Engineer: Which surface does the minibinder cover on large ribosomal subunit protein bL25 from Legionella pneumophila?

Target: MSTIQLEAQSRTDMGKGASRRLRRLENKVPAVIYGGSKKPMAIHFSHNKVIKALETESIYSSVFDITVDGKVEHVILKALQRHPYKPIVLHMDLQRVSSKDILVKLVPVHFINEEQSPGIKAGGIVQHTMTQVEIRCQAKDLPEFIEVDMSKVGMDDVVHLSDLKLPKGVQLTVDVTDGSHDAPVVSIHAAKVSSTELEETPEVPASAVPTTDQGESAE

Starting binder: GLREQLDRLIRLGMSDNESIFEEAYEDFEELLEALDEEDREELREILEEAKEEVEEFIIEEYDKDRPNEEVIDELQEQYVVIMMYIRAAQ

Folding the sequences together gives this model.
Amino acid sequence: MSTIQLEAQSRTDMGKGASRRLRRLENKVPAVIYGGSKKPMAIHFSHNKVIKALETESIYSSVFDITVDGKVEHVILKALQRHPYKPIVLHMDLQRVSSKDILVKLVPVHFINEEQSPGIKAGGIVQHTMTQVEIRCQAKDLPEFIEVDMSKVGMDDVVHLSDLKLPKGVQLTVDVTDGSHDAPVVSIHAAKVSSTELEETPEVPASAVPTTDQGESAE
Amino acid sequence: GLREQLDRLIRLGMSDNESIFEEAYEDFEELLEALDEEDREELREILEEAKEEVEEFIIEEYDKDRPNEEVIDELQEQYVVIMMYIRAAQ
């Protein structure tokens, strides 16, 4: 489940008098929520909670829920403005999304079952070339991540964008039918090994550790 | 002119009185619908300029040795009203 939990208050929920003064004294982030064939609405968030939420990778790529005056809204982070050199969020723009809206988003890639990979079992080094993939889909179909199953990836294998198994309703934004745009996502290759250990017919007995100097008879 | 009308609607949109700022938003929508496309583009440009100016004031206030929280709150309210009008005019 998403770890993004943001509560917002509208201008009409601020109230009058002392309650509003208390909210004004709190460190807050102004925002506008718009779209969904509704008029734009002014809202604000607690700054500390916004900073915490912005640490989560998925806020930049996912539809998430906020609560505005106790009502849930499904939104995407459309724009974010920060102070140039202080840790201050100046404002946010949030766009309401409906289930049928077409979205283009970068989503993280999760590599699963790596322990079952023949290439990894053979001592190969995994190189995760892409950690995010740009997709197009309806909001209802937007995944939190794209999984890449490593269980059949062997030594010297490369998984490309065209090899990805996308959830239903999800498409890549890159045209992979043109082979030059079918970028690698992950690969396994042999580790570079110093040939020092392979070159020595050891000048030391097989029981000696090459770097250990503790044994008197081992060399 | 158009700039003066927008300045008034922004000021009214910052009101603490809900009926006033809701009426200001409705008046903004009526203004927007009455304009031709050339004037709508000018309206968007004026709002973007106002947005950028308010952003600069907020940054300048945060950069002071002792930022005034009431000034920042006022500027944040002004910024949000401007953004609501920008999004309505898209």
């Amino acid at each position: 489940m998403s770890t993004i939990q943001l509560e917002a208050q509208s201008r009409t929920d601020m109230g009058k008098g002392a309650s509003r003064r208390l909210r004004r004294l709190e460190n807050k982030v102004p925002a506008v929520i718009y779209g969904g064939s509704k008029k734009p609405m002014a809202i604000h968030f607690s700054h500390n909670k916004v900073i915490k939420a912005l640490e989560t990778e998925s806020i930049y790529s996912s539809v998430f829920d906020i609560t505005v005056d106790g009502k849930v809204e499904h939104v995407i982070l459309k724009a974010l403005q920060r102070h140039p050199y202080k840790p201050i969020v100046l404002h946010m723009d949030l766009q309401r999304v409906s289930s049928k809206d077409i979205l283009v988003k970068l989503v993280p890639v999760h590599f699963i079952n790596e322990e079952q990979s023949p290439g990894i079992k053979a001592g190969g080094i995994v190189q995760h070339t892409m950690t995010q993939v740009e997709i197009r889909c309806q909001a209802k179909d937007l995944p939190e991540f794209i999984e890449v199953d490593m269980s059949k990836v062997g030594m010297d294998d490369v998984v490309h964008l065209s090899d990805l198994k996308l959830p239903k309703g999800v498409q890549l934004t890159v045209d992979v039918t043109d082979g030059s745009h079918d970028a690698p996502v992950v690969s396994i290759h042999a580790a570079k090994v110093s040939s020092t250990e392979l070159e020595e017919t050891p000048e030391v007995p097989a029981s000696a550790v090459p770097t250990t100097d503790q044994g008197e008879s081992a060399e | 002119g158009l700039r003066e009308q927008l300045d008034r609607l922004i000021r009214l949109g910052m009101s603490d009185n809900e009926s006033i700022f809701e009426e200001a938003y409705e008046d903004f929508e009526e203004l927007l619908e009455a304009l031709d496309e050339e004037d709508r583009e000018e309206l968007r440009e004026i709002l973007e300029e106002a947005k950028e100016e308010v952003e600069e004031f907020i940054i300048e206030e945060y950069d002071k040795d002792r930022p005034n929280e009431e000034v920042i709150d006022e500027l944040q309210e002004q910024y949000v009203v401007i953004m609501m009008y920008i999004r309505a005019a898209q």

Analyst: Its helices cover strands bearing hydrophobic side chains, bordered by basic loops. All structures and outcomes here come from prediction, not measurement. Each mutant edits binder residues and is compared with the parent sequence, the best so far.

Engineer: Met84 touches target Val32, Pro40, Met41 and Ala42; Arg87 salt-bridges target Asp93. Are isoleucine in place of Met84 and tyrosine in place of Arg87 tolerated?

Analyst: Yes, with predicted affinity about unchanged. Isoleucine keeps those contacts, while tyrosine hydrogen-bonds to Asp93 and reaches Val32, perhaps offsetting the lost bridge.

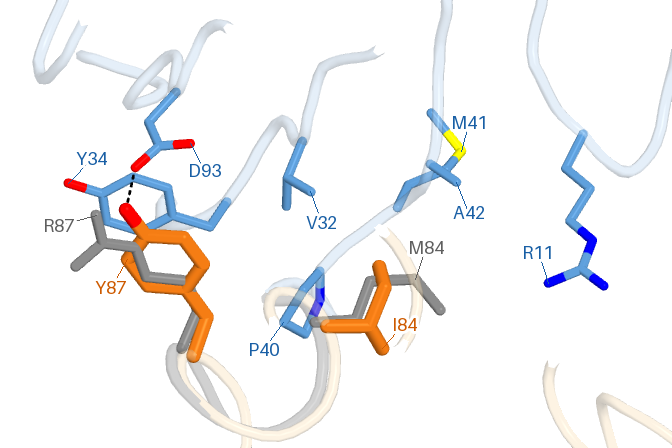
Isoleucine in place of Met84 and tyrosine in place of Arg87 (old gray, new orange), with target Val32 and Asp93 (blue). Here and below, any dashes link polar atoms that lie close in one sampled model; the discussion ignores those that don't recur across predictions.

Engineer: Glu77 pairs with target Arg11, Arg87 with target Asp93. Is tyrosine in place of Glu77, with methionine in place of Arg87, an upgrade?

Analyst: No, a predicted downgrade. Tyrosine reaches target Met14 and Arg23, but losing both salt bridges probably costs more.

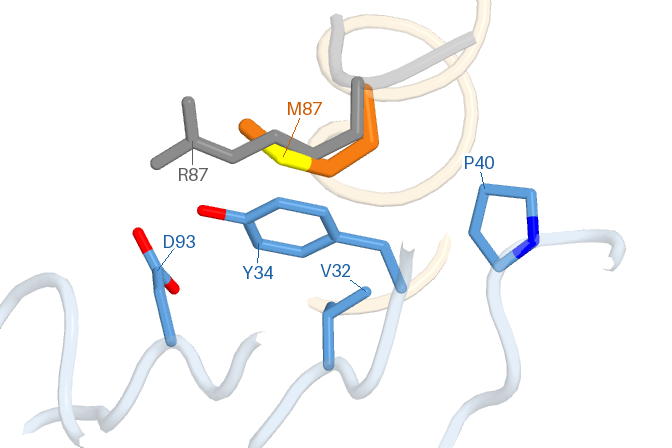
Methionine in place of Arg87, with target Tyr34 and Asp93.

Engineer: Glu22 pairs with target Lys39. Should I expect tyrosine in place of both Glu22 and Arg87 to change binding?

Analyst: Yes, for the worse, as modelled. Tyr22 touches target Thr12 instead. Tyr87 repeats its earlier contacts, so suspicion falls on losing Glu22.

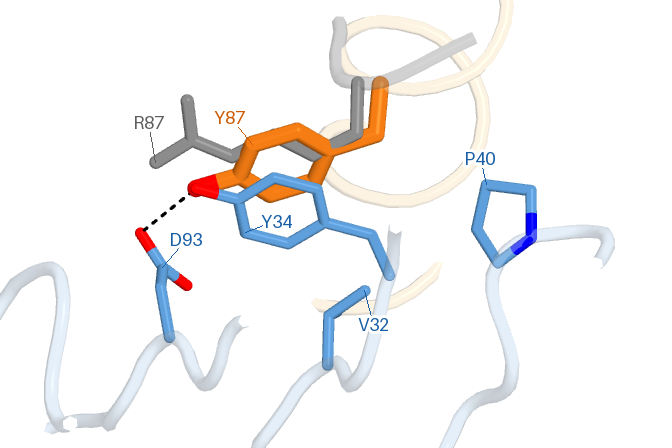
Tyrosine in place of Arg87, with target Tyr34 and Asp93.

Engineer: Tyr25 touches target Lys39 and Pro40; Asp63 hydrogen-bonds to target His83 and Tyr85. Phenylalanine in place of Tyr25 and glutamate in place of Asp63 would impair recognition. True?

Analyst: True, in the prediction. Phenylalanine keeps its contacts, but glutamate loses His83, possibly because it is too long.

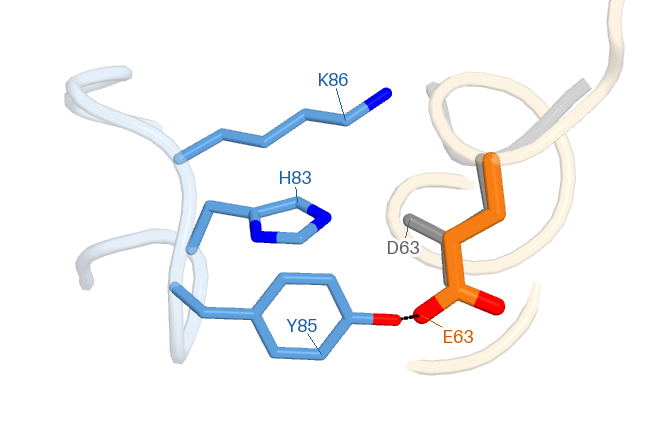
Glutamate in place of Asp63, with target His83 and Tyr85.

Engineer: Phe21 rests against target Arg11 and Thr12, Val80 against target Pro30 and Ala42. Would arginine in place of Phe21 and glutamate in place of Val80 hurt the grip?

Analyst: Yes, predicted binding weakens sharply, and no reliable placement emerges. Burying charge at position 80 is a plausible cause.

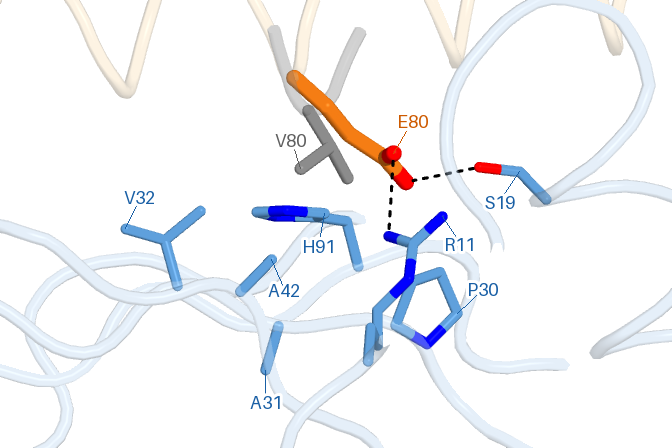
Glutamate in place of Val80, with target Pro30 and Ala42.

Engineer: Back at the bridges to target Arg11 and Asp93, are aspartate in place of Glu77 and tyrosine in place of Arg87 tolerated?

Analyst: Yes, computed affinity holds. Aspartate pairs with target Lys28 instead and tyrosine bonds to Asp93, apparently an even trade.

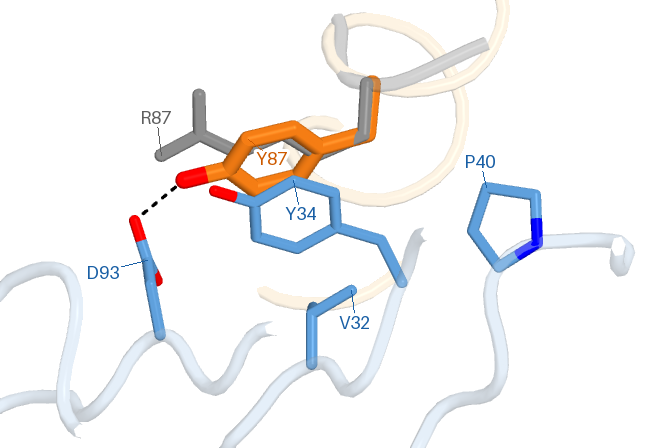
Tyrosine in place of Arg87, with target Val32 and Asp93.

Engineer: Phe21 touches target Arg11 and Thr12, and Gln76 target Pro30. Is glutamine in place of Phe21, with serine in place of Gln76, an upgrade?

Analyst: No, more of a predicted sidegrade. Glutamine retains Arg11 and serine only grazes Pro30, suggesting neither original is essential.

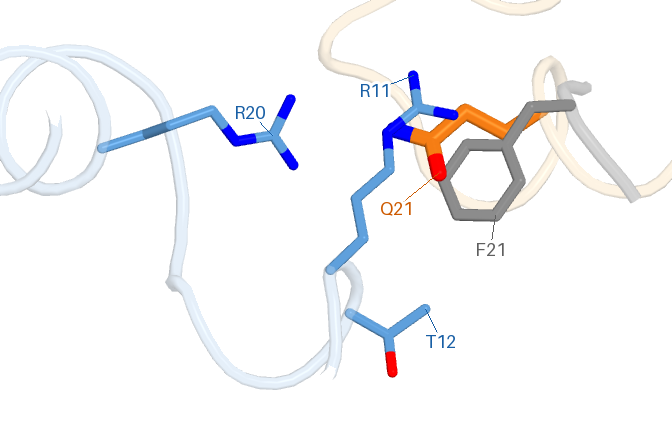
Glutamine in place of Phe21, with target Arg11 and Thr12.

Engineer: Asp63 holds target His83 and Tyr85; Gln76 meets target Pro30. Should glutamate in place of Asp63 and leucine in place of Gln76 leave binding intact?

Analyst: No, expect it to worsen. Leucine adds target Leu25, but glutamate makes neither hydrogen bond, again suggesting that length matters.

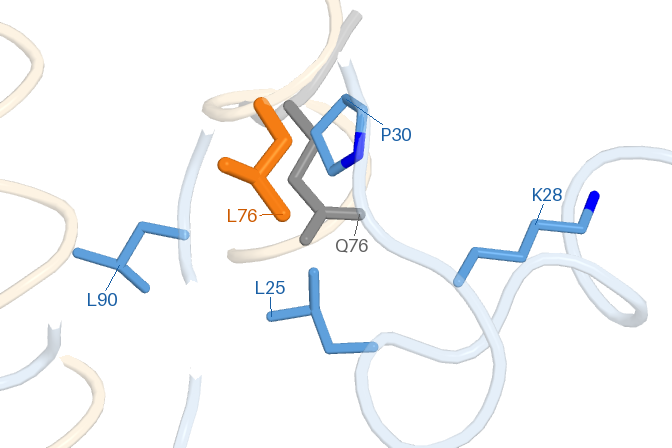
Leucine in place of Gln76, with target Leu25 and Pro30.

Engineer: Phe21 covers target Arg11; Ile59 nestles against target His83, Pro84 and Leu90. Glycine in place of Phe21 and arginine in place of Ile59 would impair recognition. True?

Analyst: True, severely, by prediction, with no dependable binding position. Glycine may loosen its helix, and arginine probably suits that hydrophobic patch poorly.

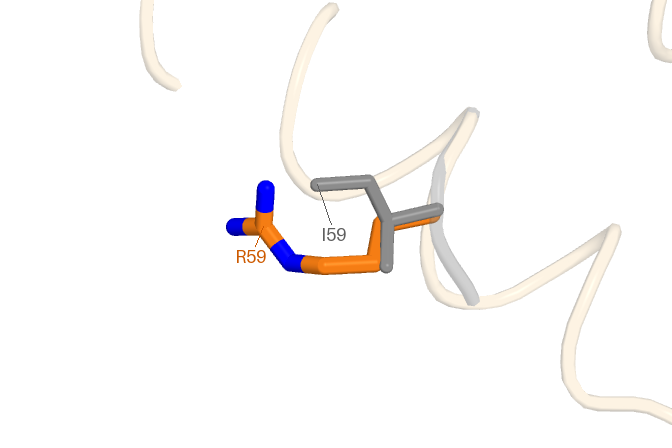
Arginine in place of Ile59, with the old binder overlaid on the new pose.

Engineer: Gln76 and Val80 both touch target Pro30. Would methionine in place of Gln76 and tryptophan in place of Val80 hurt the grip?

Analyst: Yes, modelled binding weakens. Methionine adds target Leu90 and tryptophan reaches target Arg24 and Ile43, but its bulk may disturb contacts elsewhere.

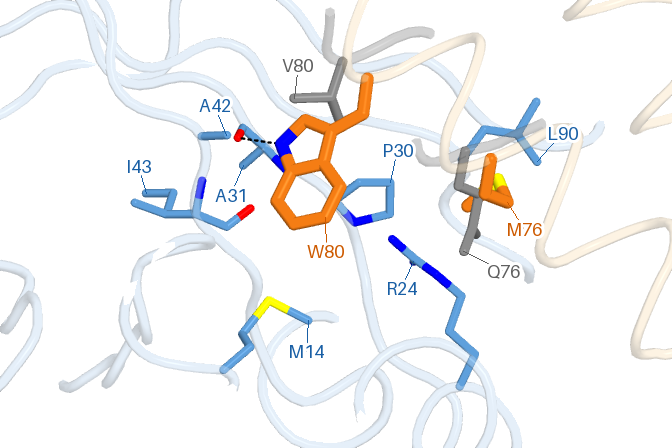
Tryptophan in place of Val80 and methionine in place of Gln76, with target Pro30 and Ala42.

Engineer: Ser19 and Glu70 lack steady contacts; Val80 touches target Pro30 and Ala42, and Arg87 target Asp93. Are alanine in place of Ser19, aspartate in place of Glu70, threonine in place of Val80 and tyrosine in place of Arg87 tolerated?

Analyst: Yes, predicted affinity even improves slightly, making this the parent sequence. Threonine hydrogen-bonds to target His91 and tyrosine to Asp93. Both may help, though no edit is isolated.

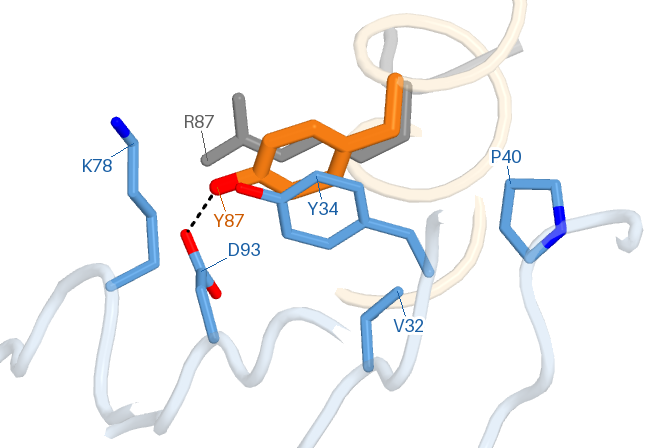
Tyrosine in place of Arg87, with target Tyr34 and Asp93.

Engineer: Phe21 touches target Arg11, and Met84 target Val32, Pro40 and Ala42. Is arginine in place of Phe21, with isoleucine in place of Met84, an upgrade?

Analyst: Yes, a predicted upgrade, and the new parent sequence. Both keep their partners, with arginine now beside a like charge, so contacts don't explain the gain.

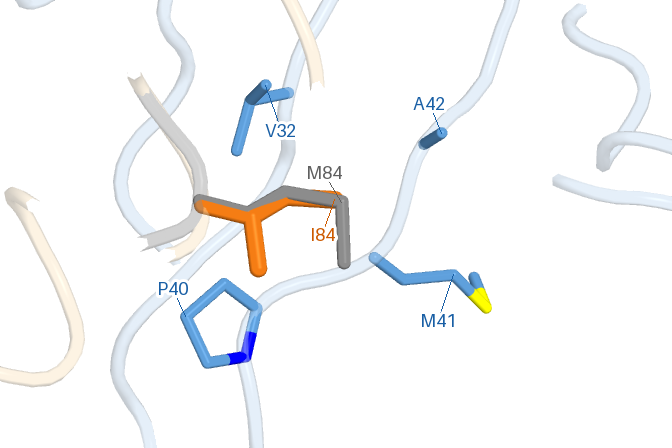
Isoleucine in place of Met84, with target Pro40 and Ala42.

Engineer: Binder Met14 grazes target Arg11, Ile59 and Gln76 contact target Leu90, and Tyr87 bonds to target Asp93. Should I expect arginine in place of both Met14 and Tyr87, glutamate in place of Ile59 and phenylalanine in place of Gln76 to change binding?

Analyst: Yes, for the worse, as computed. The binder shifts. Phenylalanine reaches target His91 and Arg87 bridges Asp93, but Glu59 has no steady partner, possibly the main cost.

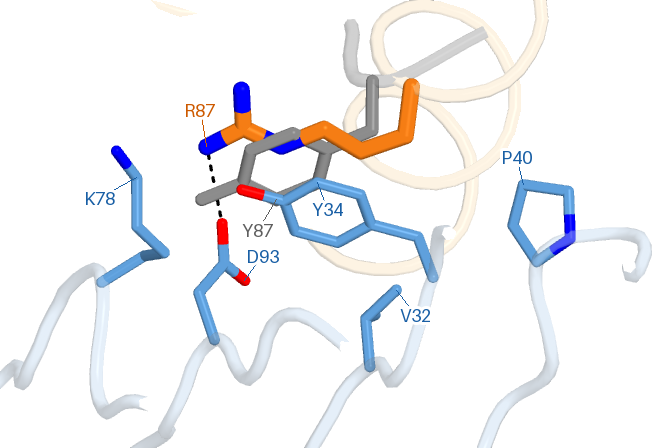
Arginine in place of Tyr87, with target Tyr34 and Asp93.

Engineer: Leu43 lacks steady contacts; Glu55 brushes target Gln81 and Leu90. Valine in place of Leu43 and leucine in place of Glu55 would impair recognition. True?

Analyst: Not true; predicted recognition improves, and this becomes the parent sequence. Neither position gains contacts, leaving the improvement unexplained.

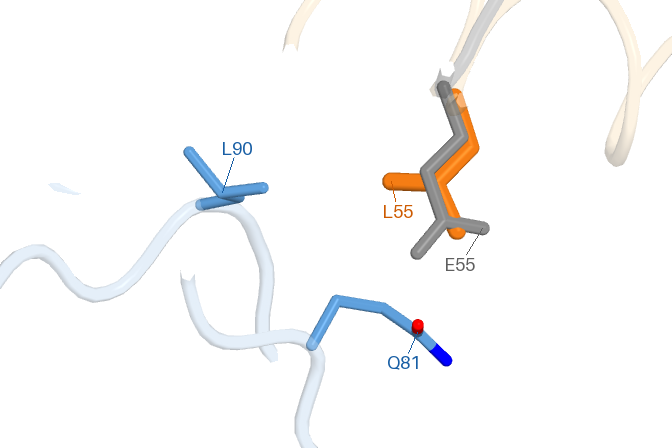
Leucine in place of Glu55, with target Gln81 and Leu90.

Engineer: Asn17 has no steady partner; Tyr87 touches target Val32, Tyr34, Pro40 and Asp93. Would aspartate in place of Asn17 and arginine in place of Tyr87 hurt the grip?

Analyst: Yes, expect weaker binding. Aspartate stays unengaged, and arginine bridges Asp93 but loses Val32, so the ring's packing may matter here.

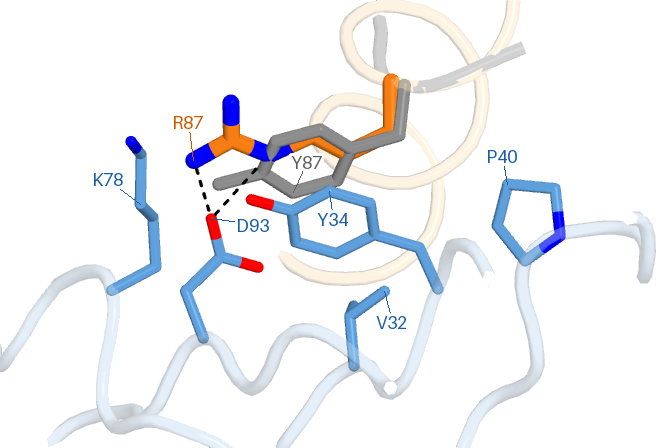
Arginine in place of Tyr87, with target Val32 and Asp93.

Engineer: Binder Arg21 lies against target Arg11; Asp73 pairs with target Arg24. Are aspartate in place of Arg21 and glutamine in place of Asp73 tolerated?

Analyst: No, predicted affinity falls. Aspartate finds no steady partner, and glutamine hydrogen-bonds to target Arg20 and Arg24, perhaps a poor substitute for the salt bridge.

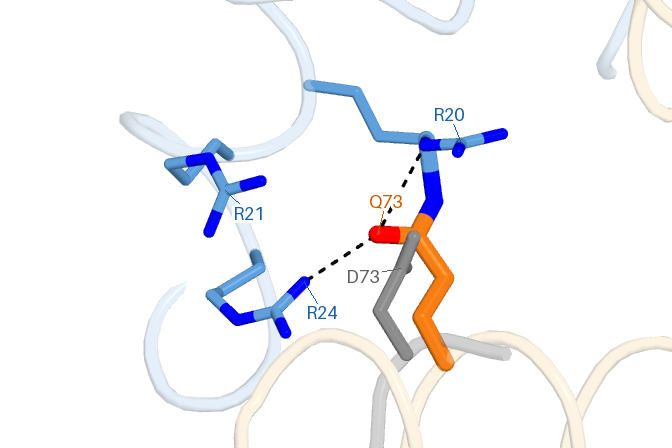
Glutamine in place of Asp73, with target Arg20 and Arg24.

Engineer: Binder Met14, Gln76, Ile84 and Tyr87 adjoin target Arg11, Pro30, Ala42 and Asp93, respectively. Is arginine in place of both Met14 and Tyr87, with methionine in place of Gln76 and glutamate in place of Ile84, an upgrade?

Analyst: No, a large predicted downgrade. Glutamate bonds to Ala42's backbone but puts charge against target Val32 and Pro40, a likely penalty, though the other edits may contribute.

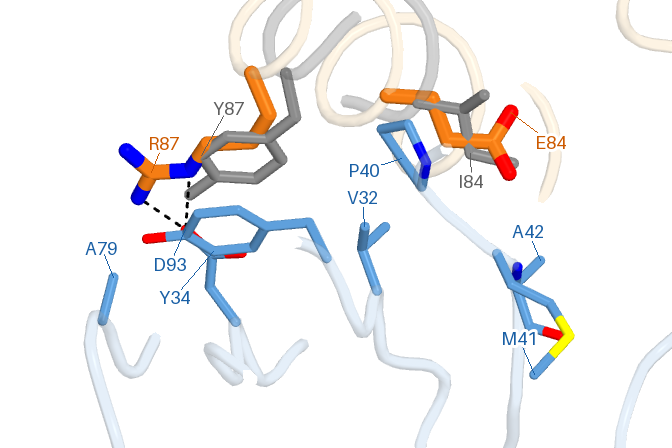
Arginine in place of Tyr87 and glutamate in place of Ile84, with target Val32, Pro40 and Asp93.

Engineer: Asp16 skims the target loop around Asp13, whose like charge sits near binder Glu18. Should I expect tryptophan in place of Asp16 and lysine in place of Glu18 to leave binding intact?

Analyst: Intact, by prediction, so the parent sequence stays. Both reach target Met14, but binder Asp63 and Asp73 lose polar contacts, perhaps cancelling any gain.

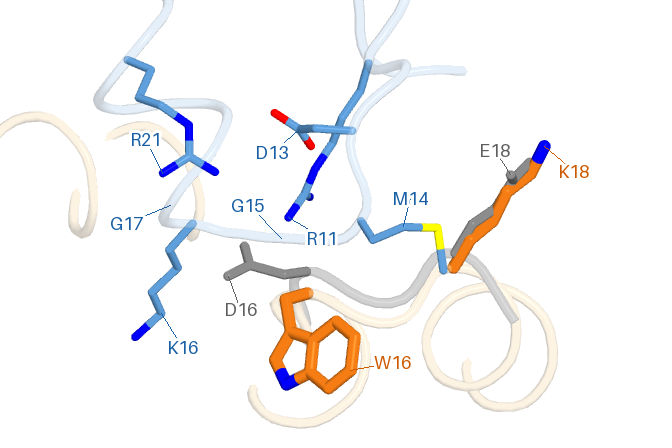
Tryptophan in place of Asp16 and lysine in place of Glu18, with target Asp13, Met14 and Gly15.

Engineer: Which design comes out best?

Analyst: The one carrying Ala19, Arg21, Val43, Leu55, Asp70, Thr80, Ile84 and Tyr87. It is predicted to bind far better than the start, with moderate confidence in its interface.

Final binder: GLREQLDRLIRLGMSDNEAIREEAYEDFEELLEALDEEDREEVREILEEAKEEVLEFIIEEYDKDRPNEDVIDELQEQYTVIMIYIYAAQ

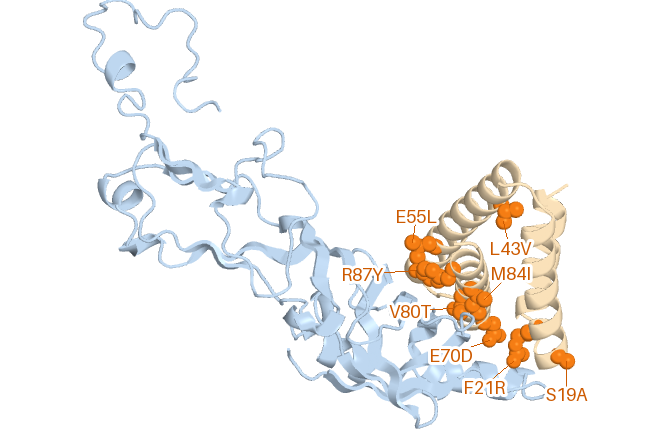
The final complex, with the target pale blue, the binder pale orange and changed side chains as orange spheres.

Engineer: What does this target want from a binder?

Analyst: The predictions favor hydrophobic side chains at binder position 59, against target Pro84 and Leu90, and at 84, against target Pro40 and Ala42. They favor something small and uncharged at 80 and, in the later designs, tyrosine at 87, which packs while bonding to target Asp93. Aspartate suits 63, facing target His83 and Tyr85, and acids at 73 and 77 meet target Arg24 and Arg11. Because edits come in groups, these preferences are inferences. The predictions discourage charge at 59, 80 or 84, bulk at 80, a longer acid at 63, and glycine or aspartate at 21.